The starting design was a nanobody set against an Anaerobacillus protein containing an RNA polymerase sigma-70 region 4 domain.

Target: MIKTSISSEDSILFLEMTGWLESPNYKQKLYRRLPYVKILKDFKSDERKKFISIYNDMKYLLLDKEIDILDRLYGVNNEKCSSLREIGEWLGVGPGRVRQIRNKAETKMCREIKRRIVKAEELE

Starting nanobody: EVQLVESGGGTVQPGGSLRLSCEVSGTTAFPMPMGWDRQAPGKQRELVATIFLSGLTDYADSVKGRFAISRDKDKNTVYLEMNNLKPEDTAVYYCDVRTVNLRTFDGHQSWGQGTQVTVSS

Co-folded model of the target and the binder:
């Protein structure tokens, strides 16, 4: 049962990388953006491995189309991370539509991750 | 409450080196992006260096190649190695940390009181 729980540190990394830890309370000029793309493109990094592990655990929340898009964005089972434009060309839609689908999919995953963090804190 | 204790500032000659330290404590703090800002007399506070939870780093253009940020997760401490210091690096250096409330997931940014770095002959 411990293995079914995502560690709080790994979960916070996922939320930081997807932008779900940002708050309007941050000062814009001193706010530091997470280099999301650099982390995903570093296929050897421990941070990428943790991110992909969490993503794989959360896929059950997603529609098949959402999985297809995120697998390509995150470089899962591929040699590279595809851009929104490249995925849009593959789907026959604009990159704005791809971004909307990504946002919805990431929202679903991040809600569940936050729920698990809260539950894990209660058990500690 | 998050507490930040900065140390390592001082006066050095041009070309000198200093190592700043910032120990972060507090039972509700969860280390997120940590870093250093600085404010020179008569200027706005500016970002100097950031280390993310992932280990990736980012630097202001004016310090790239001269400054190195690192973190010791076991000690909850962030360091700034400053090499080849120049008079324009003279400023108060502030440690900063972004924390997260694990119940609300609101982020907050906290700063220390600052440590003076002076580069003069």

The structures were modelled, so every binding effect described here is a prediction. Numbering is sequential along each chain rather than by an antibody scheme.

CDR1 lay along the target helix bearing I12 and E16, CDR2 reached target L13, P35 and I39, and CDR3 covered the helical face from K114 to E121. Nanobody D37 and D96 formed salt bridges with target R32.

## Mutant 1: V100L

In CDR3, V100 grazed target I12 and L21. Predicted affinity for V100L went up, and it became the best design so far. Leucine itself only brushed I12 and Y26, but the pose shifted and the backbone of nanobody L53 and S54 gained hydrogen bonds to target E16, which may explain the gain.

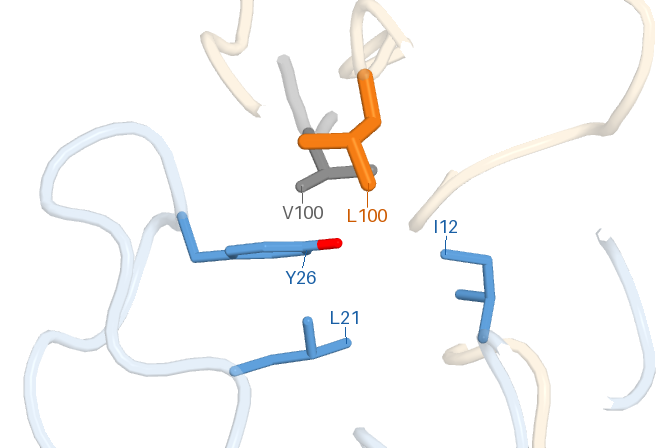
V100L near target I12, L21 and Y26, with the old side chain gray, the new one orange and target residues blue. Each close-up shows one of several predicted models, with close polar atoms joined by dashes; the text goes by what most predictions agree on, which may be fewer bonds.

## Mutant 2: L56G/L102Y/D106G

L56 rested on target P35 and Y36, and L102 on I12, I117 and E121; D106 had no stable partner. Predicted binding deteriorated sharply from the best design so far, and no reliable pose emerged. Lost leucine packing or floppier, glycine-rich loops could be responsible.

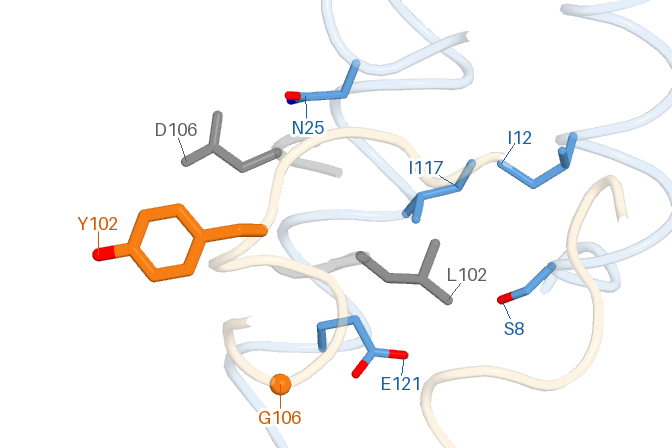
L102Y and D106G overlaid on the earlier pose, near target I12, I117 and E121.

## Mutant 3: S54N

In CDR2, S54 hydrogen-bonded to target E16 through both backbone and side chain, and touched Y36. Modelled affinity for S54N was lower, and its placement was uncertain. This lone substitution suggested that there was little room for a larger polar group beside E16.

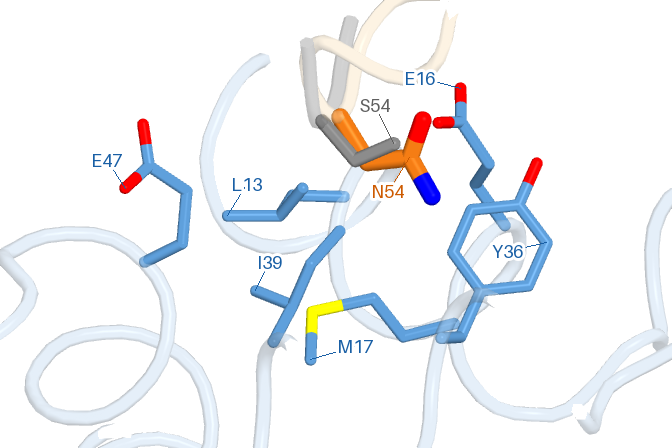
S54N overlaid on the earlier pose, near target E16, M17 and Y36.

## Mutant 4: L102F/F105M

L102 lay against target I12, I117 and E121, and F105 against I12, L15, K114, I117 and V118. Predicted affinity for the mutant fell steeply, with no dependable pose. Both replacements were hydrophobic, so this patch probably required a particular shape as well.

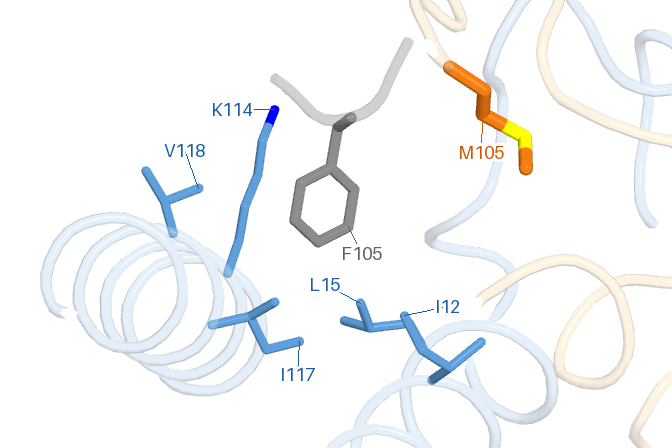
F105M overlaid on the earlier pose, near target L15, K114 and I117.

## Mutant 5: S54R/L102D/R103N

S54 bonded to target E16, L102 contacted I12, I117 and E121, and R103 hydrogen-bonded to the backbone of E121. Computed binding was far weaker than for the best design so far, and the mutant could not be placed reliably. Arginine may have crowded position 54, while aspartate would bring negative charge near target E121.

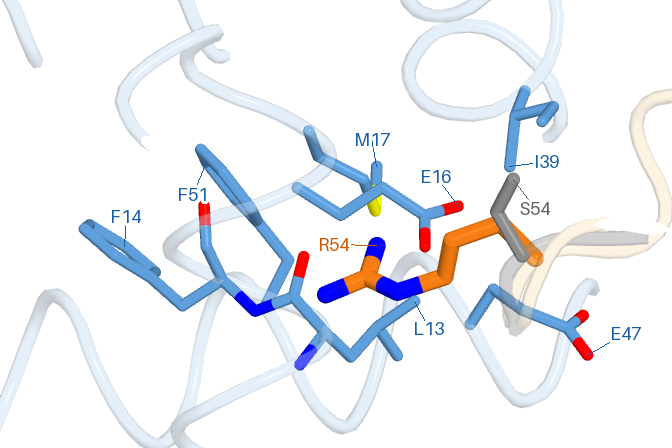
S54R overlaid on the earlier pose, near target E16, M17 and E47.

## Mutant 6: F52K/R103Y/F105Y

F52 leaned on target E16, R103 held E121, and F105 covered the patch around I117. The mutant's expected affinity was much lower, and its pose was unresolved. A hydroxyl at 105 might suit that largely nonpolar patch poorly, although either other substitution could have contributed.

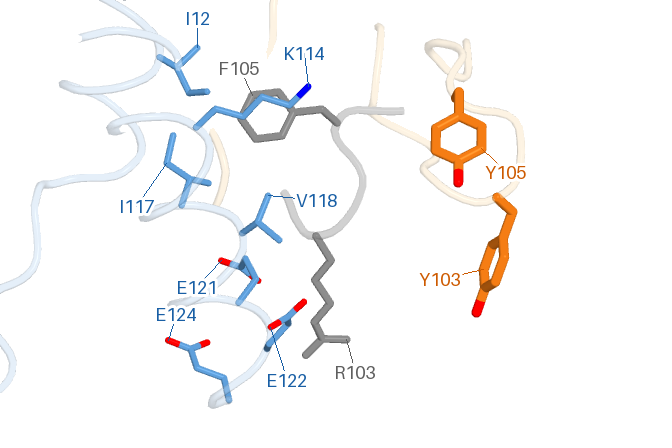
F105Y and R103Y overlaid on the earlier pose, near target I117, V118 and E121.

## Mutant 7: F30R/L53K

F30 in CDR1 touched target E9, while L53 lay across E9, I12 and L13 and bonded to E16 through its backbone. Predicted affinity dropped greatly, and no trustworthy pose remained. Nearby glutamates apparently could not compensate for exchanging hydrophobic side chains for positive ones.

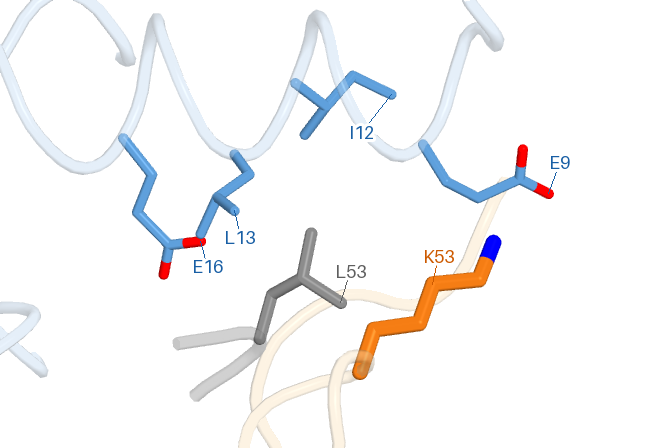
L53K beside target E9, I12, L13 and E16.

## Mutant 8: L53K/G107I

L53, on target I12 and L13, was again replaced, this time with G107, which had no lasting contact. Modelled binding deteriorated severely, again without a reliable pose. The shared lysine was the likelier cause, since burying charge against aliphatic residues is costly, but it was never tested alone.

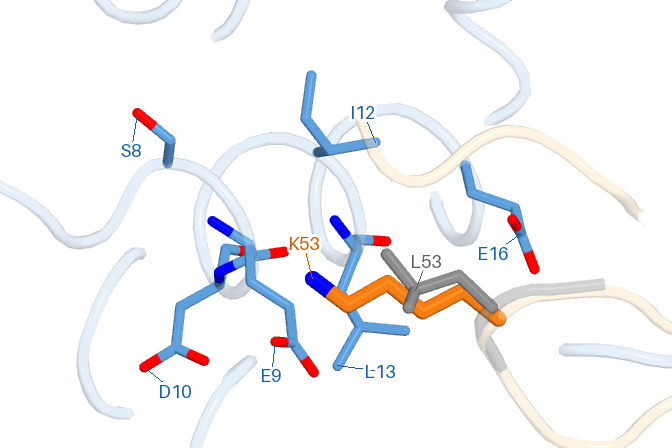
L53K overlaid on the earlier pose, near target I12, L13 and E16.

## Mutant 9: P33A/T50R/G107L

P33 touched target Y26, whereas T50 and G107 had no stable partners at this stage. The mutant's predicted affinity was higher, and all three substitutions were carried forward. In a shifted pose, L107 met target L21, while A33 and R50 made no steady contact. The added hydrophobic packing may have outweighed the loss of nanobody R103's hydrogen bond to E121.

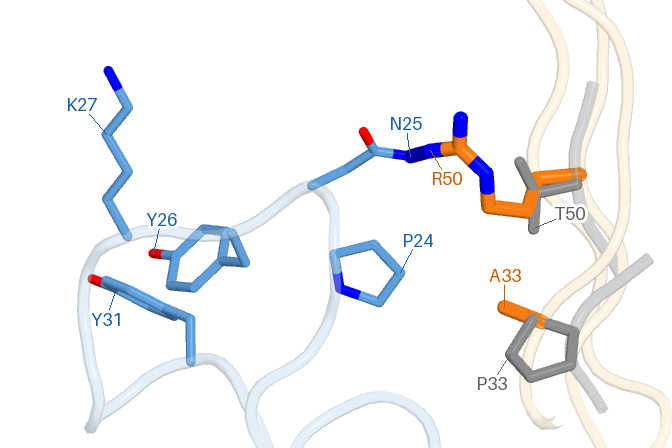
T50R and P33A near target P24, Y26 and Y31.

## Mutant 10: S54D/R98P

S54 still bonded to target E16, and R98 in CDR3 skimmed E22 and P24. Predicted affinity for the mutant went down. P98 settled on P24, but the pose moved: D54 lay against target K38, and nanobody F30 and M32 left I12. Repulsion between the aspartate and E16 plausibly drove the shift.

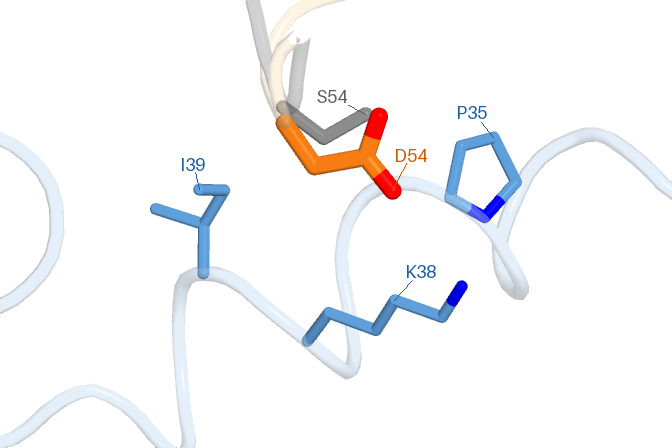
S54D near target P35, K38 and I39, with the old binder overlaid on the new pose.

## Mutant 11: F30V/L53I/F105K

F30 contacted target E9 and I12, L53 contacted I12 and L13, and F105 contacted L15, K114 and I117. Computed binding fell far below the best design so far, and no convincing pose was found. Lysine at 105 seemed the harshest change, putting positive charge on a hydrophobic patch beside target K114.

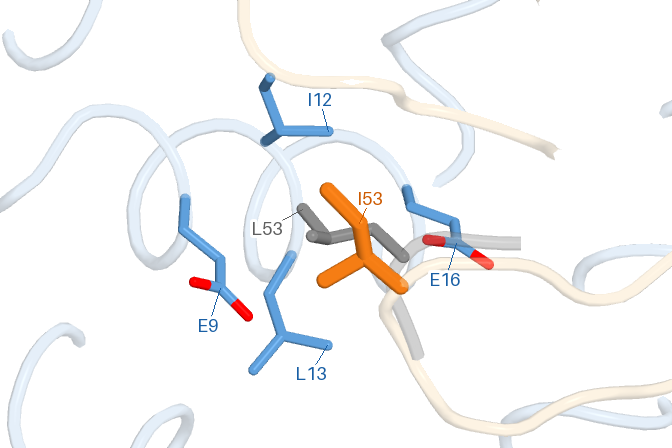
L53I beside target E9, I12, L13 and E16.

## Mutant 12: L53I/L56Y/L102G

L53 sat on target I12 and L13, L56 on P35, Y36 and I39, and L102 on I117 and E121. The mutant's modelled affinity was lower. I53 kept the backbone bond to E16 but lost I12, Y56 retained only P35, and G102 merely grazed its helix. Thinner packing at these sites probably outweighed new contacts made by nanobody F30 and R103.

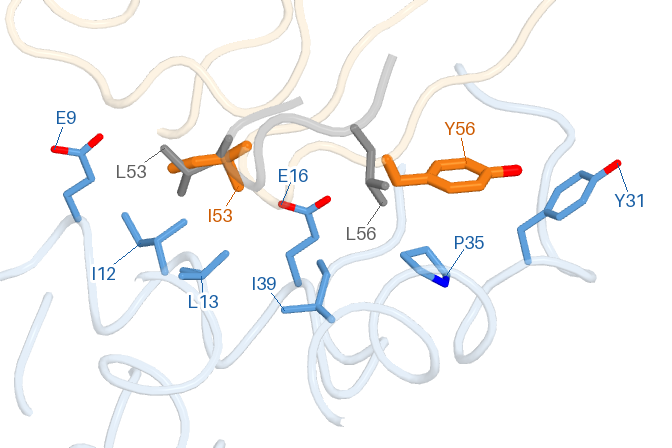
L53I and L56Y near target I12, L13, P35 and I39.

## Mutant 13: S54A/L56A/R98H

S54 bonded to target E16, L56 spanned P35, Y36 and I39, and R98 brushed E22 and P24. Predicted affinity rose, making this the best design so far. A54 kept the backbone bond to E16 and nestled against M17 and Y36, while A56 retained P35 and Y36. H98 contacted P24 and hydrogen-bonded to Y31. A closer-fitting CDR2 and the new histidine bond may both have helped.

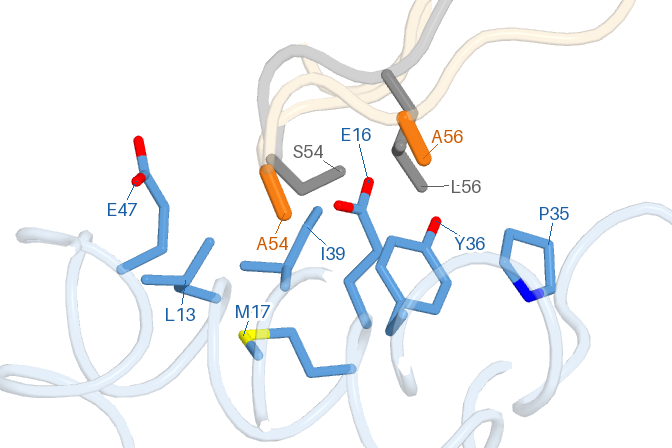
S54A and L56A near target E16, M17, P35 and Y36.

## Mutant 14: R50T/F52S

R50 only skimmed target L30, and F52 lay against E16, L30, Y31 and Y36. Predicted binding improved over the best design so far, and both substitutions were kept. The restored T50 rested on L30, while S52 hydrogen-bonded to E16 and Y36. A small hydroxyl probably satisfied these polar groups as a phenyl ring could not, although its effect was not isolated.

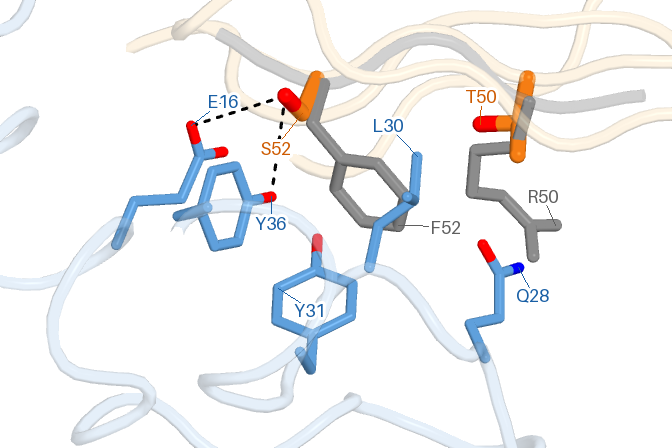
F52S and R50T near target E16, L30 and Y36.

## Mutant 15: S52Q/D58Y/H98N

S52 bridged target E16 and Y36, D58 touched L30, and H98 bonded to Y31. The mutant's computed affinity was far lower. Q52 bonded instead to S23 and the P24 backbone, N98 bonded to N25, and Y58 met Y26. These new partners apparently could not replace the bonds lost with E16, Y36 and Y31.

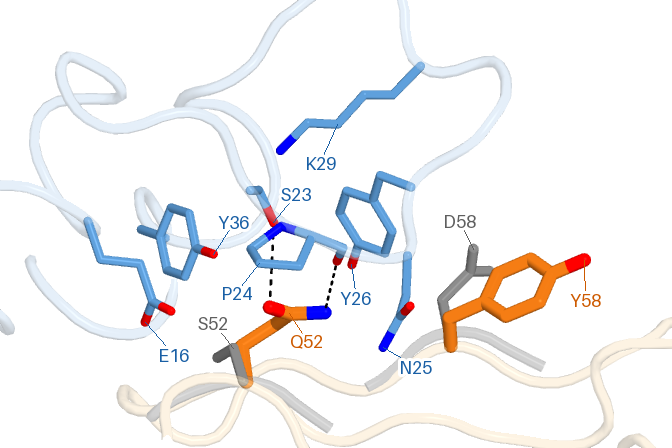
S52Q and D58Y near target E16, S23, P24, Y26 and Y36.

## Mutant 16: A56I

A56 touched target Y36. Predicted affinity for A56I went down. Isoleucine added P35 and I39, but nanobody S52 lost target L30 and A54 lost M17, suggesting that the branched side chain displaced its neighbours.

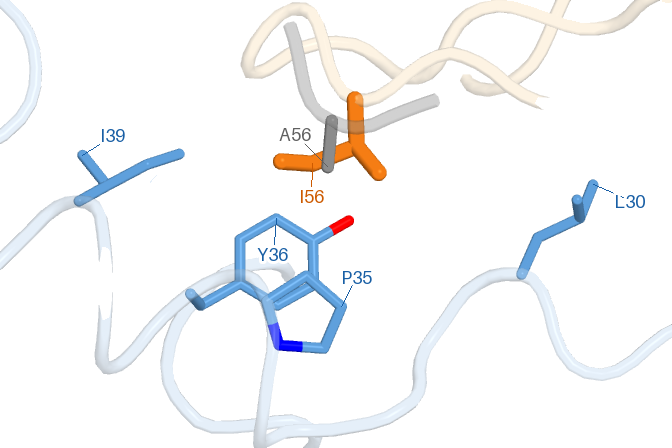
A56I near target L30, P35, Y36 and I39.

## The final design and the target's preferences

Mutant 14 was the best overall, with a confidently modelled interface and far better predicted binding than the start. It carried P33A/F52S/S54A/L56A/R98H/V100L/G107L.

Final nanobody: EVQLVESGGGTVQPGGSLRLSCEVSGTTAFPMAMGWDRQAPGKQRELVATISLAGATDYADSVKGRFAISRDKDKNTVYLEMNNLKPEDTAVYYCDVHTLNLRTFDLHQSWGQGTQVTVSS

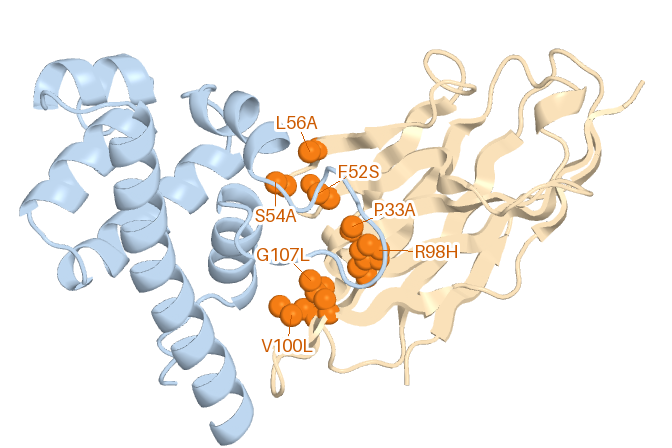
The final complex, with the target pale blue, the nanobody pale orange and side chains differing from the start as orange spheres.

The predictions favored a compact CDR2 around target E16 and Y36, with serine at 52, backbone hydrogen bonds from 53 and 54, and alanines at 54 and 56. They favored hydrophobic cover on the helices: nanobody F30, M32, L53 and L100 around target I12, and L102 and F105 around I117. On the target loop, nanobody H98 and L107 suited P24 and Y31.

The models disfavored charge at 30, 53, 102 or 105, side chains larger than serine at 54, long ones such as lysine or glutamine at 52, and isoleucine at 56. Most of these preferences came from combined substitutions, and only V100L, S54N and A56I were tested singly.